# Fitting an antibody Fv to the PqqA peptide chaperone

This site on the PqqA peptide chaperone from Campylobacterales poses a mixed chemical problem. A strand and a loop present backbone groups and amide side chains, while neighbouring helices set hydrophobic residues among charged ones. A binder has to cover the greasy surface while replacing the hydrogen bonds that the polar groups would otherwise make with water.

Target sequence: MHKEKLIAVNNHFQLQFEKAQDCFVLLYPEGMVQLNQSAGEIMNQCDGTKNFNQIVETLEKKFDMSGLEKDVEAFFTEAFERKWVNYVD

Starting Fv: VH: QVQLVQSGAEVKKPGASVKVSCKAFGYFFAIQYSHWVRQAPGQGLEWVGWISPANGKTNYAQKFQGRVTMTRDTSISTAYMELSRLRSDDTAVYYCARASDYLFAFAIWGQGTMVTVSS VL: DIQMTQSPSSVSASVGDRVTIACRASESISNLLNWYQQRPGKAPQLLIYAASDLESGVPSRFSGSGSGTDFTLTINSLQPEDFATYYCQQTSNLNPTFGGGTKLEIK

Co-folded model of the target and the binder:
């Protein structure tokens, strides 16, 4: 994982909050993937303006928490594998 | 390494209440919904409701409206489900469950709590 | 509430067989359907989400298909560990509901 690079939602998907399911979803032409609450919050920070450390810092401030680095790193391991996110060059 | 550990088995009489606890280890509990699912002996899975630990917002299956109360104590990473006015058909294993680390699907389950309601 | 109907309620099969389990929703749920496996005495385990996507660590002999109201779980070349009960679940609204289950038994 390149922690210094900016991270964005892959443009194959559209991240959207769905009131009917009370969660963020990744929309694509054939359907959607529902994200849990923490995954939705992490993905909502992936707008191409923040790297990994900045995302962790933003989430720690938003939730008044510390020690989120391992959880966010574990999420991005899966998110990159599933091609939900990519680096901005 | 994420675990949900539930309180022990309970034997109750009809008309009583039961409160089951579910303690979370190894994740940031504050924003993950806690779901409760029950399974009567030999029967299928039945969703009971969820609670948001972040703000305490709840949503219950219509069948349990007025009899179930879900609460949480974020200081000890614990969710609770209380079911009142128990009857014999409330005999079941009660599971707490949480969505996976990234999906709105129940990937992480507690060990279950057997609640037996008998006269 | 959205009703989820599974069929069959039980099926007997042998190791190496191919088994298909159906799940029908009372209204369209797009692709918002999960499949779970439950072995006797254990909590359920997630197999498939979003109708067709395998959860991490799930063997490729499991596959899911469908959208709208009609969904299937297919197990190719059954293994001894696959004899369990299978549940579908919809998540298209705030009140997720499960199907009644399909018990897969060894012949």
């Amino acid at each position: 994982m390149h922690k210094e690079k900016l991270i964005a939602v892959n443009n194959h998907f559209q991240l959207q909050f769905e009131k009917a399911q009370d969660c963020f979803v990744l929309l694509y032409p054939e359907g959607m993937v529902q994200l849990n609450q923490s995954a939705g919050e992490i993905m909502n920070q992936c707008d191409g303006t923040k790297n990994f450390n900045q995302i962790v810092e933003t989430l720690e401030k938003k939730f008044d928490m510390s020690g989120l680095e391992k959880d966010v790193e574990a999420f991005f391991t899966e998110a990159f594998e599933r091609k939900w996110v990519n680096y901005v060059d | 390494q994420v675990q949900l550990v539930q309180s022990g088995a309970e034997v109750k009489k009809p008309g009583a209440s039961v409160k089951v606890s579910c303690k979370a280890f190894g994740y940031f509990f504050a924003i993950q919904y806690s779901h409760w699912v029950r399974q009567a002996p030999g029967q299928g899975l039945e969703w009971v409701g969820w609670i948001s630990p972040a703000n305490g917002k709840t949503n219950y299956a219509q069948k349990f409206q007025g009899r179930v109360t879900m609460t949480r104590d974020t200081s000890i990473s614990t969710a609770y489900m209380e079911l009142s006015r128990l009857r014999s058909d409330d005999t079941a294993v009660y599971y707490c469950a949480r969505a996976s680390d990234y999906l709105f699907a129940f990937a992480i389950w507690g060990q279950g709590t057997m609640v037996t309601v008998s006269s | 509430d959205i009703q989820m109907t599974q069929s069959p309620s039980s099926v007997s099969a042998s190791v190496g067989d191919r088994v298909t389990i159906a799940c029908r929703a009372s209204e369209s749920i797009s692709n918002l359907l999960n499949w779970y496996q439950q072995r006797p005495g254990k909590a359920p385990q997630l197999l498939i989400y979003a109708a067709s996507d395998l959860e991490s660590g799930v063997p490729s002999r499991f596959s899911g298909s469908g959208s709208g109201t009609d969904f299937t779980l297919t197990i190719n070349s059954l293994q001894p560990e696959d004899f369990a009960t299978y549940y579908c679940q919809q998540t298209s609204n705030l009140n997720p509901t499960f199907g009644g289950g399909t018990k897969l038994e060894i012949k």

Every structure and effect here is a computational prediction, with nothing measured in the lab. The prefixes H: and L: mark the binder's heavy and light chains, and unprefixed residues belong to the target. Numbering runs sequentially along each chain and follows no antibody scheme.

## CDR-H3 and the neighbouring CDR-L1

The first candidate is H:Tyr102Ile in CDR-H3. The tyrosine lies against Phe75, Glu78, Arg82 and Trp84, hydrogen bonds to Arg82, and pairs its backbone with that of Asn36. Computed binding is about level with the parent, meaning the best design so far, which stays in place. Isoleucine keeps the packing and backbone bond, while H:Phe29 gains contacts with Ile42, Phe63 and Met65. The bond to Arg82 seems dispensable.

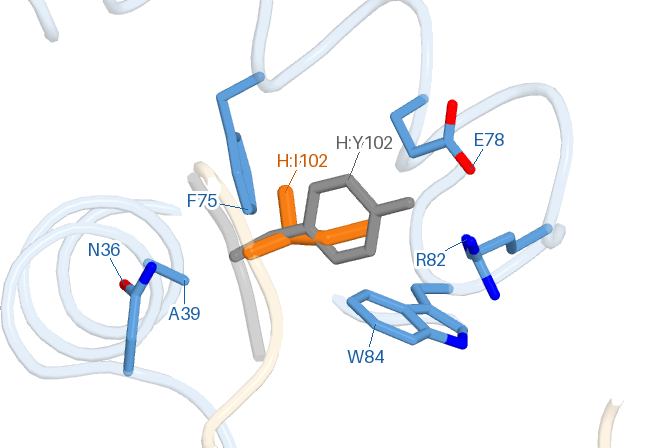
H:Tyr102Ile near Phe75, Arg82 and Trp84, with the old side chain gray, the new one orange and target residues blue. Only one of the repeated predictions is pictured each time, with dashes for its possible hydrogen bonds; the text follows the consensus of the predictions, so the two can differ.

The next candidate combines H:Tyr102Ile with H:Asp101Gly, at a residue that bonds to Asn36 through its backbone. The pair is predicted to be neutral and is not kept. Glycine makes the same bond, the isoleucine also reaches Ala39, and H:Leu103 adds a backbone bond to Asn36. Position 101 probably contributes mostly through its main chain.

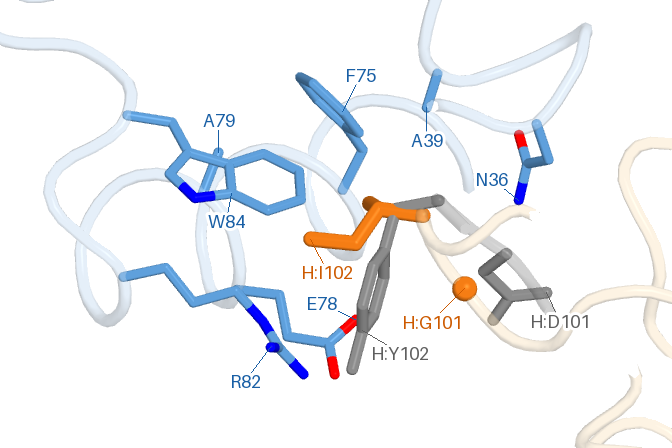
H:Asp101Gly and H:Tyr102Ile with Asn36, Ala39, Phe75 and Trp84.

In CDR-L1, L:Leu32His replaces a leucine resting on Met32 and Gln34 of the target's strand. Computed binding goes down. The complex cannot be modelled reliably, so there are no new contacts to inspect, though a polar ring may suit the methionine less well than leucine does.

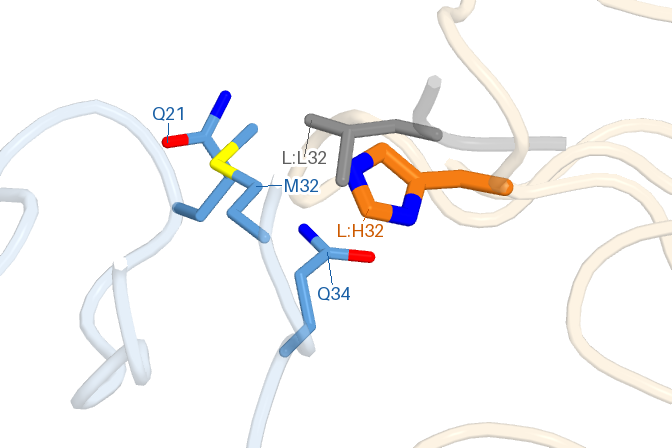
L:Leu32His beside Gln21, Met32 and Gln34.

## The heavy-chain loops around Asn36 and Ser38

H:Gln32Asn shortens a CDR-H1 amide that hydrogen bonds to Ser38. This substitution is predicted to be beneficial, and the candidate becomes the parent. Asparagine bonds to both the side chain and the backbone of Ser38, and H:Tyr33 gains a backbone bond to Gln37. The shorter amide likely lets the loop fit more closely against this helix.

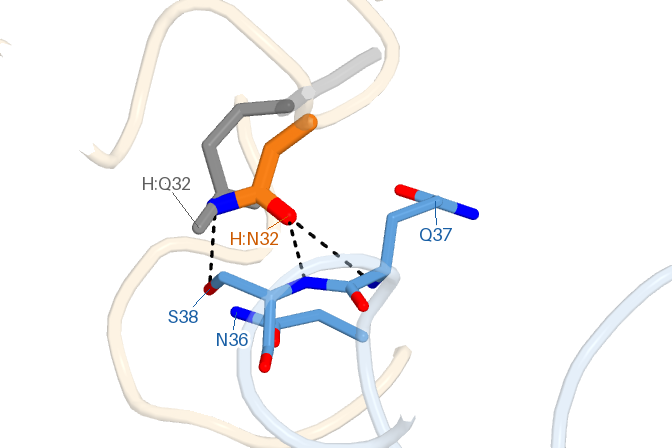
H:Gln32Asn with Asn36, Gln37 and Ser38.

H:Tyr33Lys and H:Phe104Asn come together. The tyrosine bonds to Asp22 and contacts Gln37, whereas the phenylalanine has no consistent partner in this parent. Computed binding hardly moves, and the parent stays. Lysine forms a salt bridge with Asp22 but gives up Gln37, while asparagine lies against Gln34 and pairs with its backbone. Gains and losses may cancel.

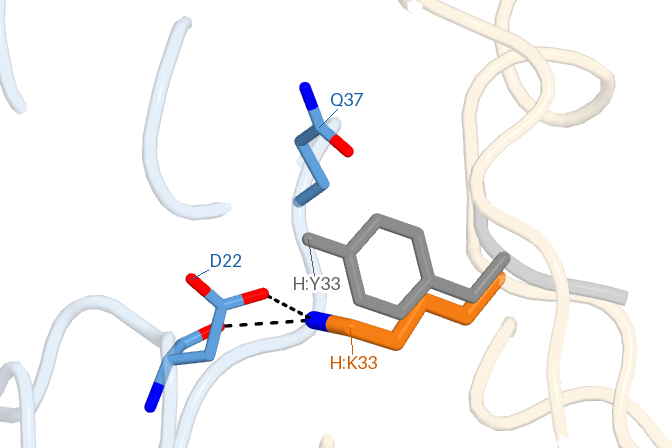
H:Tyr33Lys between Asp22 and Gln37.

Another pair is H:Tyr102Asp with H:Leu103Gln. Here the tyrosine contacts Arg82 and Trp84, and the leucine only grazes Gln34, Leu35 and Asn36. Computed binding goes down sharply, and no dependable binding geometry emerges. Stripping two adjacent residues of their hydrophobic bulk may be costly, as may placing a carboxylate near Glu78, but the two substitutions cannot be judged separately.

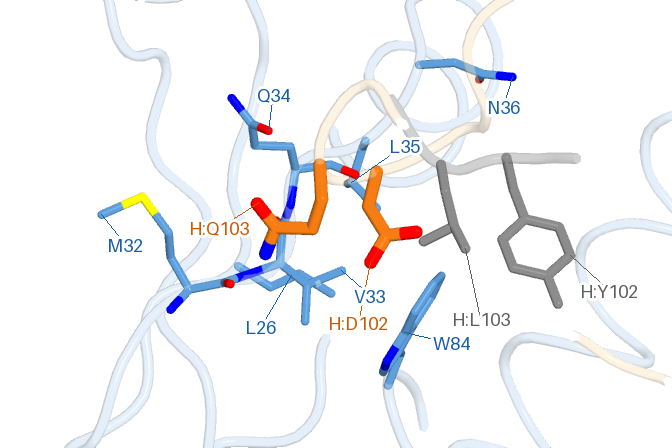
H:Tyr102Asp and H:Leu103Gln overlaid on the parent's pose, near Gln34, Asn36 and Trp84.

The same two residues, with the same starting contacts, next undergo H:Tyr102Asn and H:Leu103Ile. The combination is predicted to be neutral and is set aside. Asparagine touches Phe75 and Trp84 and bonds to Glu78 and the Asn36 backbone, while isoleucine meets Trp84. H:Ala99 loses its bond to Asn36. Position 102 can apparently take an uncharged polar residue, at least beside a hydrophobic one.

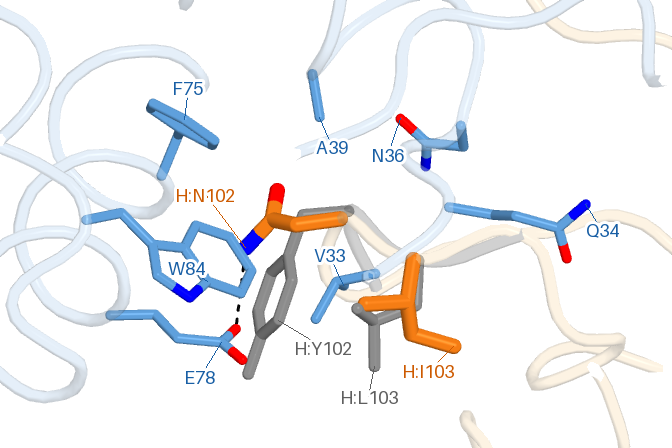
H:Tyr102Asn and H:Leu103Ile among Asn36, Phe75, Glu78 and Trp84.

## The light-chain contacts and CDR-H1

L:Asn31Asp puts an acid in place of an amide that bonds to the backbone of Met32. It is predicted to be strongly deleterious, leaving the Fv without a reliable placement. A plausible reason is that asparagine donates a hydrogen bond to a backbone carbonyl, which aspartate cannot do despite its similar shape.

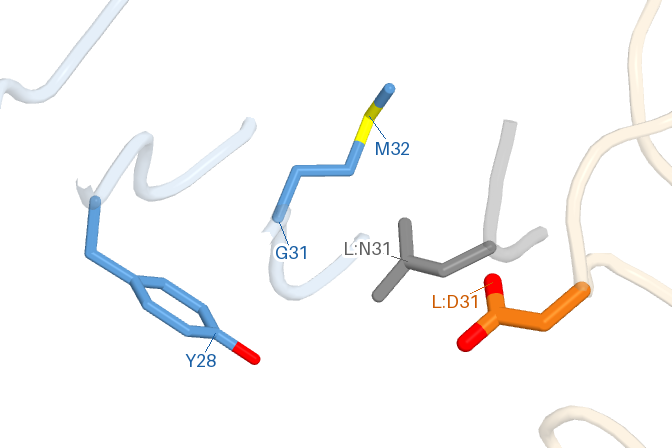
L:Asn31Asp beside Tyr28, Gly31 and Met32.

One position along, L:Leu32Glu changes the leucine that covers Met32 and Gln34. Computed binding goes down. Glutamate makes only glancing contact with either residue, probably because its charge is better off in water than against methionine.

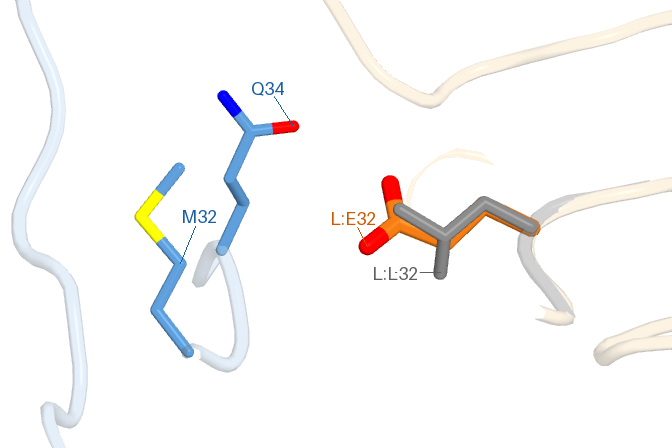
L:Leu32Glu near Met32 and Gln34, with the parent overlaid on the candidate's pose.

In CDR-L3, L:Asn93Trp enlarges a residue that has no persistent contact with the target. The substitution is predicted to be deleterious. Tryptophan does reach Gln21, but H:Tyr102 no longer packs against Arg82. The bulky ring may shift the way the Fv sits, so that a local gain carries a cost elsewhere.

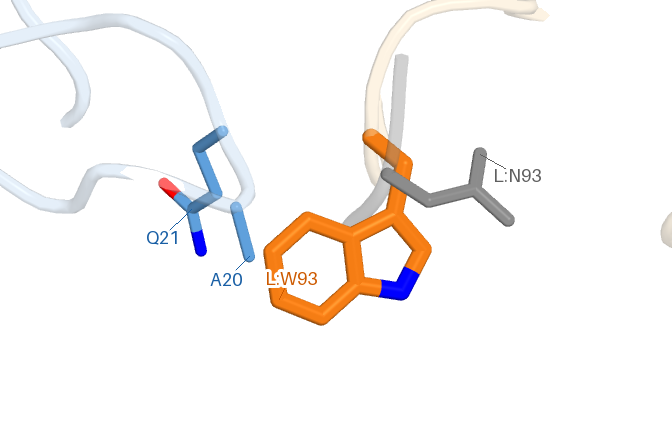
L:Asn93Trp with Ala20 and Gln21.

H:Asn32Thr and L:Leu94Glu alter both chains at once. The asparagine holds the side chain and backbone of Ser38, and the leucine rests on Gln21 and Asp22. For this candidate, computed binding goes down. Threonine touches Asn36 and keeps the Ser38 side-chain bond but loses the backbone one, and H:Ala99 releases Asn36. Glutamate trades the leucine's packing for a backbone bond with Ala20. Either substitution could be responsible.

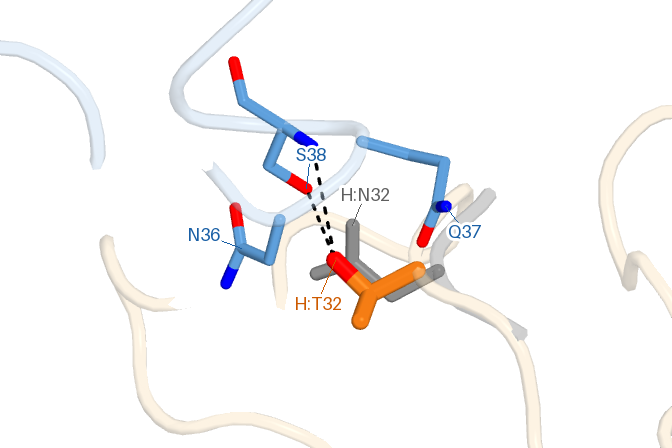
H:Asn32Thr alongside Asn36, Gln37 and Ser38.

L:Leu32Ile moves the branch point of the side chain covering Met32 and Gln34, and L:Leu54Asp accompanies it at a CDR-L2 residue that just brushes Arg82. Together they are predicted to be strongly deleterious. No trustworthy complex is available to explain why. Position 32 may need leucine's particular shape, but the added charge could equally be the cause.

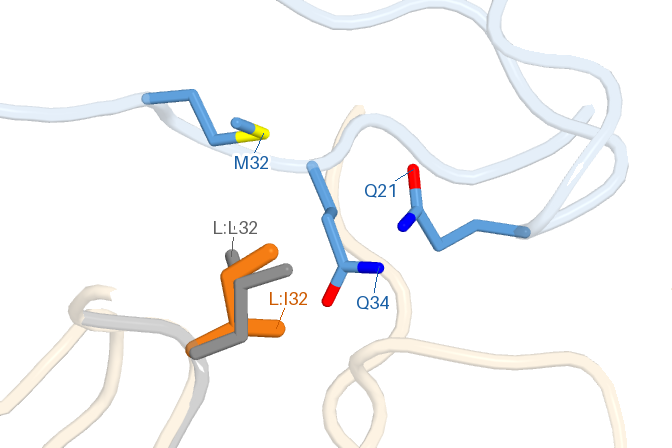
L:Leu32Ile overlaid on the parent's pose, near Gln21, Met32 and Gln34.

The parent still carries only H:Gln32Asn, and H:Asn32His now replaces that partner of Ser38. Computed binding goes down. Histidine leans on Ser38 without hydrogen bonding to it. Although L:Leu94 gains contact with Ala20, the backbone bonds from H:Tyr33 to Gln37 and H:Ala99 to Asn36 disappear, as does the packing of H:Tyr102 against Arg82. The ring seems a poor fit for this close polar network.

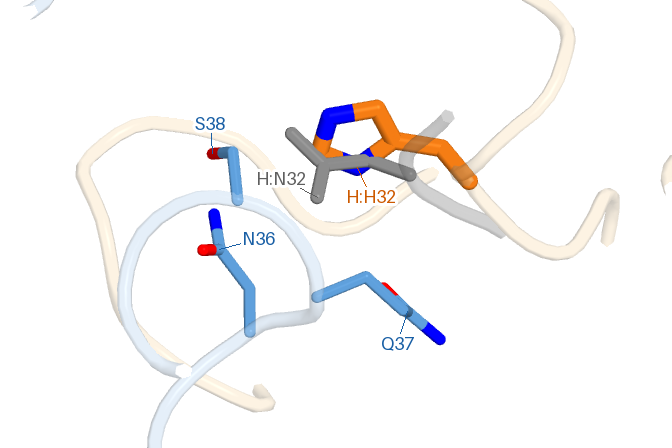
H:Asn32His facing Asn36, Gln37 and Ser38.

## The helical patch and the CDR-H3 backbone

H:Phe28Gly is paired with H:Leu103Ile. The CDR-H1 phenylalanine lies against Ser38, Ile42 and Leu68, with a backbone bond to Asp71, while the leucine skims Gln34 through Asn36. Computed binding goes up, and both substitutions enter the parent.

Glycine makes little contact, but the adjacent H:Phe29 now settles onto Ser38, Ile42 and Leu59. Isoleucine reaches Trp84, while H:Tyr102 stops packing against Arg82. Removing one ring may make room for its neighbour on the hydrophobic patch, though this candidate cannot divide the credit between the substitutions.

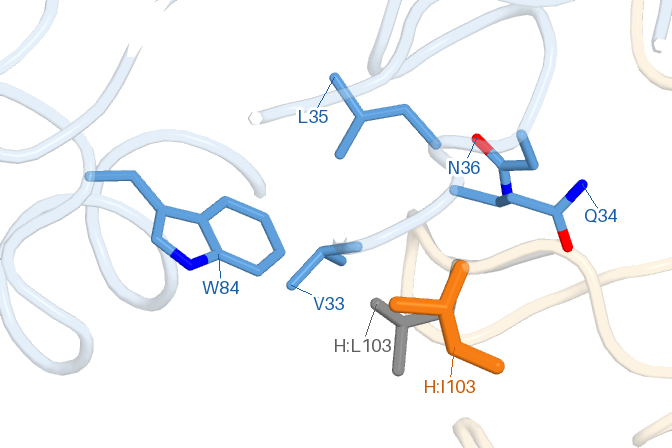
H:Leu103Ile near Val33, Gln34, Leu35 and Trp84.

H:Phe104Asn returns, this time with L:Glu55Gln. In the current parent, the phenylalanine rests on Gln34 and pairs with its backbone, and the CDR-L2 glutamate has no regular target contact. The pair is predicted to be beneficial and is carried forward.

Asparagine preserves both Gln34 interactions and also touches Asn36, as H:Ala99 now does. New hydrogen bonds link H:Tyr102 to the Phe75 backbone and L:Asn31 to Tyr28. A small amide may suit this polar stretch better than a ring. L:Gln55 still lacks a steady partner, but an indirect effect of removing its charge remains possible.

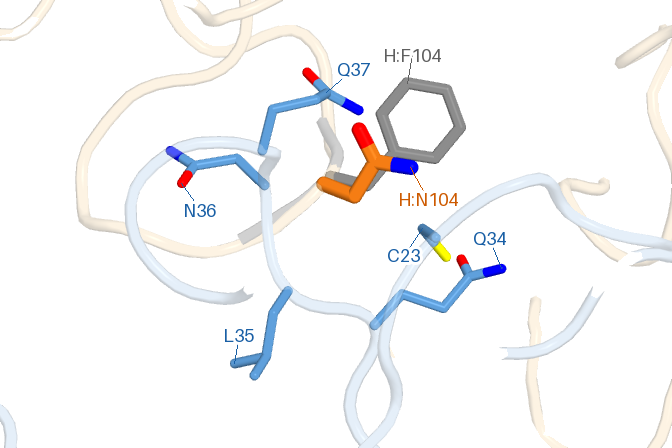
H:Phe104Asn with Gln34, Leu35 and Asn36.

H:Ala99Pro changes a CDR-H3 residue that sits against Asn36. Computed binding goes up, making this candidate the parent. Proline keeps that contact and adds a backbone hydrogen bond to Asn36, although H:Asn104 stops touching the same residue. Proline has no backbone NH to donate, so its ring probably helps by holding the carbonyl in position to accept the bond.

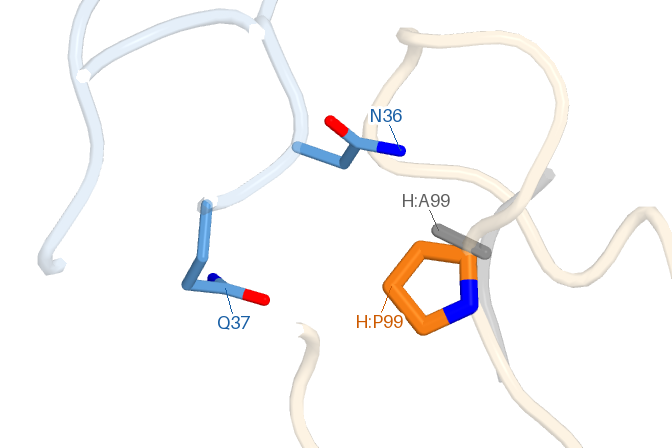
H:Ala99Pro next to Asn36 and Gln37.

H:Ile103Leu restores the original residue where isoleucine now makes only light contact with Val33 through Asn36, Arg82 and Trp84. The reversion is predicted to be deleterious. Leucine gains a backbone bond to Asn36, and H:Lys57 forms a salt bridge with Asp22. However, hydrogen bonds are lost from H:Pro99 to Asn36, H:Tyr102 to Phe75 and L:Tyr49 to Arg82. Isoleucine is retained, and its value likely lies in shaping the loop.

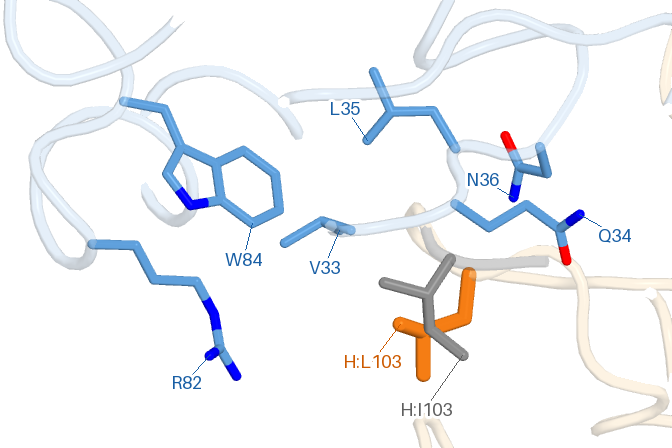
H:Ile103Leu among Gln34, Asn36, Arg82 and Trp84.

## The interface as a whole

The best design is the one reached with H:Ala99Pro, which also carries H:Phe28Gly, H:Gln32Asn, H:Leu103Ile, H:Phe104Asn and L:Glu55Gln. Its computed binding is far above that of the starting Fv, and its interface is modelled with confidence.

Final Fv: VH: QVQLVQSGAEVKKPGASVKVSCKAFGYGFAINYSHWVRQAPGQGLEWVGWISPANGKTNYAQKFQGRVTMTRDTSISTAYMELSRLRSDDTAVYYCARPSDYINAFAIWGQGTMVTVSS VL: DIQMTQSPSSVSASVGDRVTIACRASESISNLLNWYQQRPGKAPQLLIYAASDLQSGVPSRFSGSGSGTDFTLTINSLQPEDFATYYCQQTSNLNPTFGGGTKLEIK

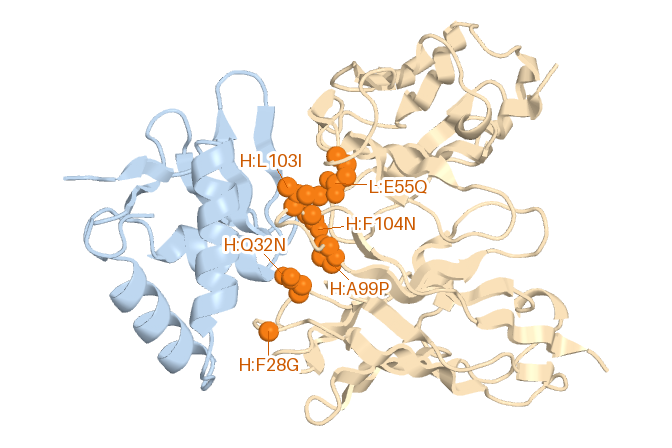
The final complex, with the target pale blue, the binder pale orange and side chains that differ from the start as orange spheres.

The predictions favor a binder that closely matches the hydrogen bonding groups from Gln34 to Ser38. Asparagine is the best residue tried at H:32, and the backbones of H:Pro99, H:Tyr102 and H:Asn104 hold Asn36 and Gln34, apparently supported by isoleucine at H:103. On the light chain, they favor a neutral amide at L:31 for the Met32 backbone and leucine at L:32 over Met32 and Gln34.

Hydrophobic packing flanks this polar centre. H:Phe29 covers the patch around Ile42, Leu59 and Phe63, and L:Leu94 covers Ala20 through Asp22. H:102 meets Phe75 and Trp84, where tyrosine and isoleucine both serve and asparagine is tolerated beside H:Ile103.

The predictions argue against acids at L:31 or L:32, histidine at position 32 of either chain, tryptophan at L:93, and an acidic and polar pair at H:102 and H:103. They favor preserving the central hydrogen bond network over simply adding contacts.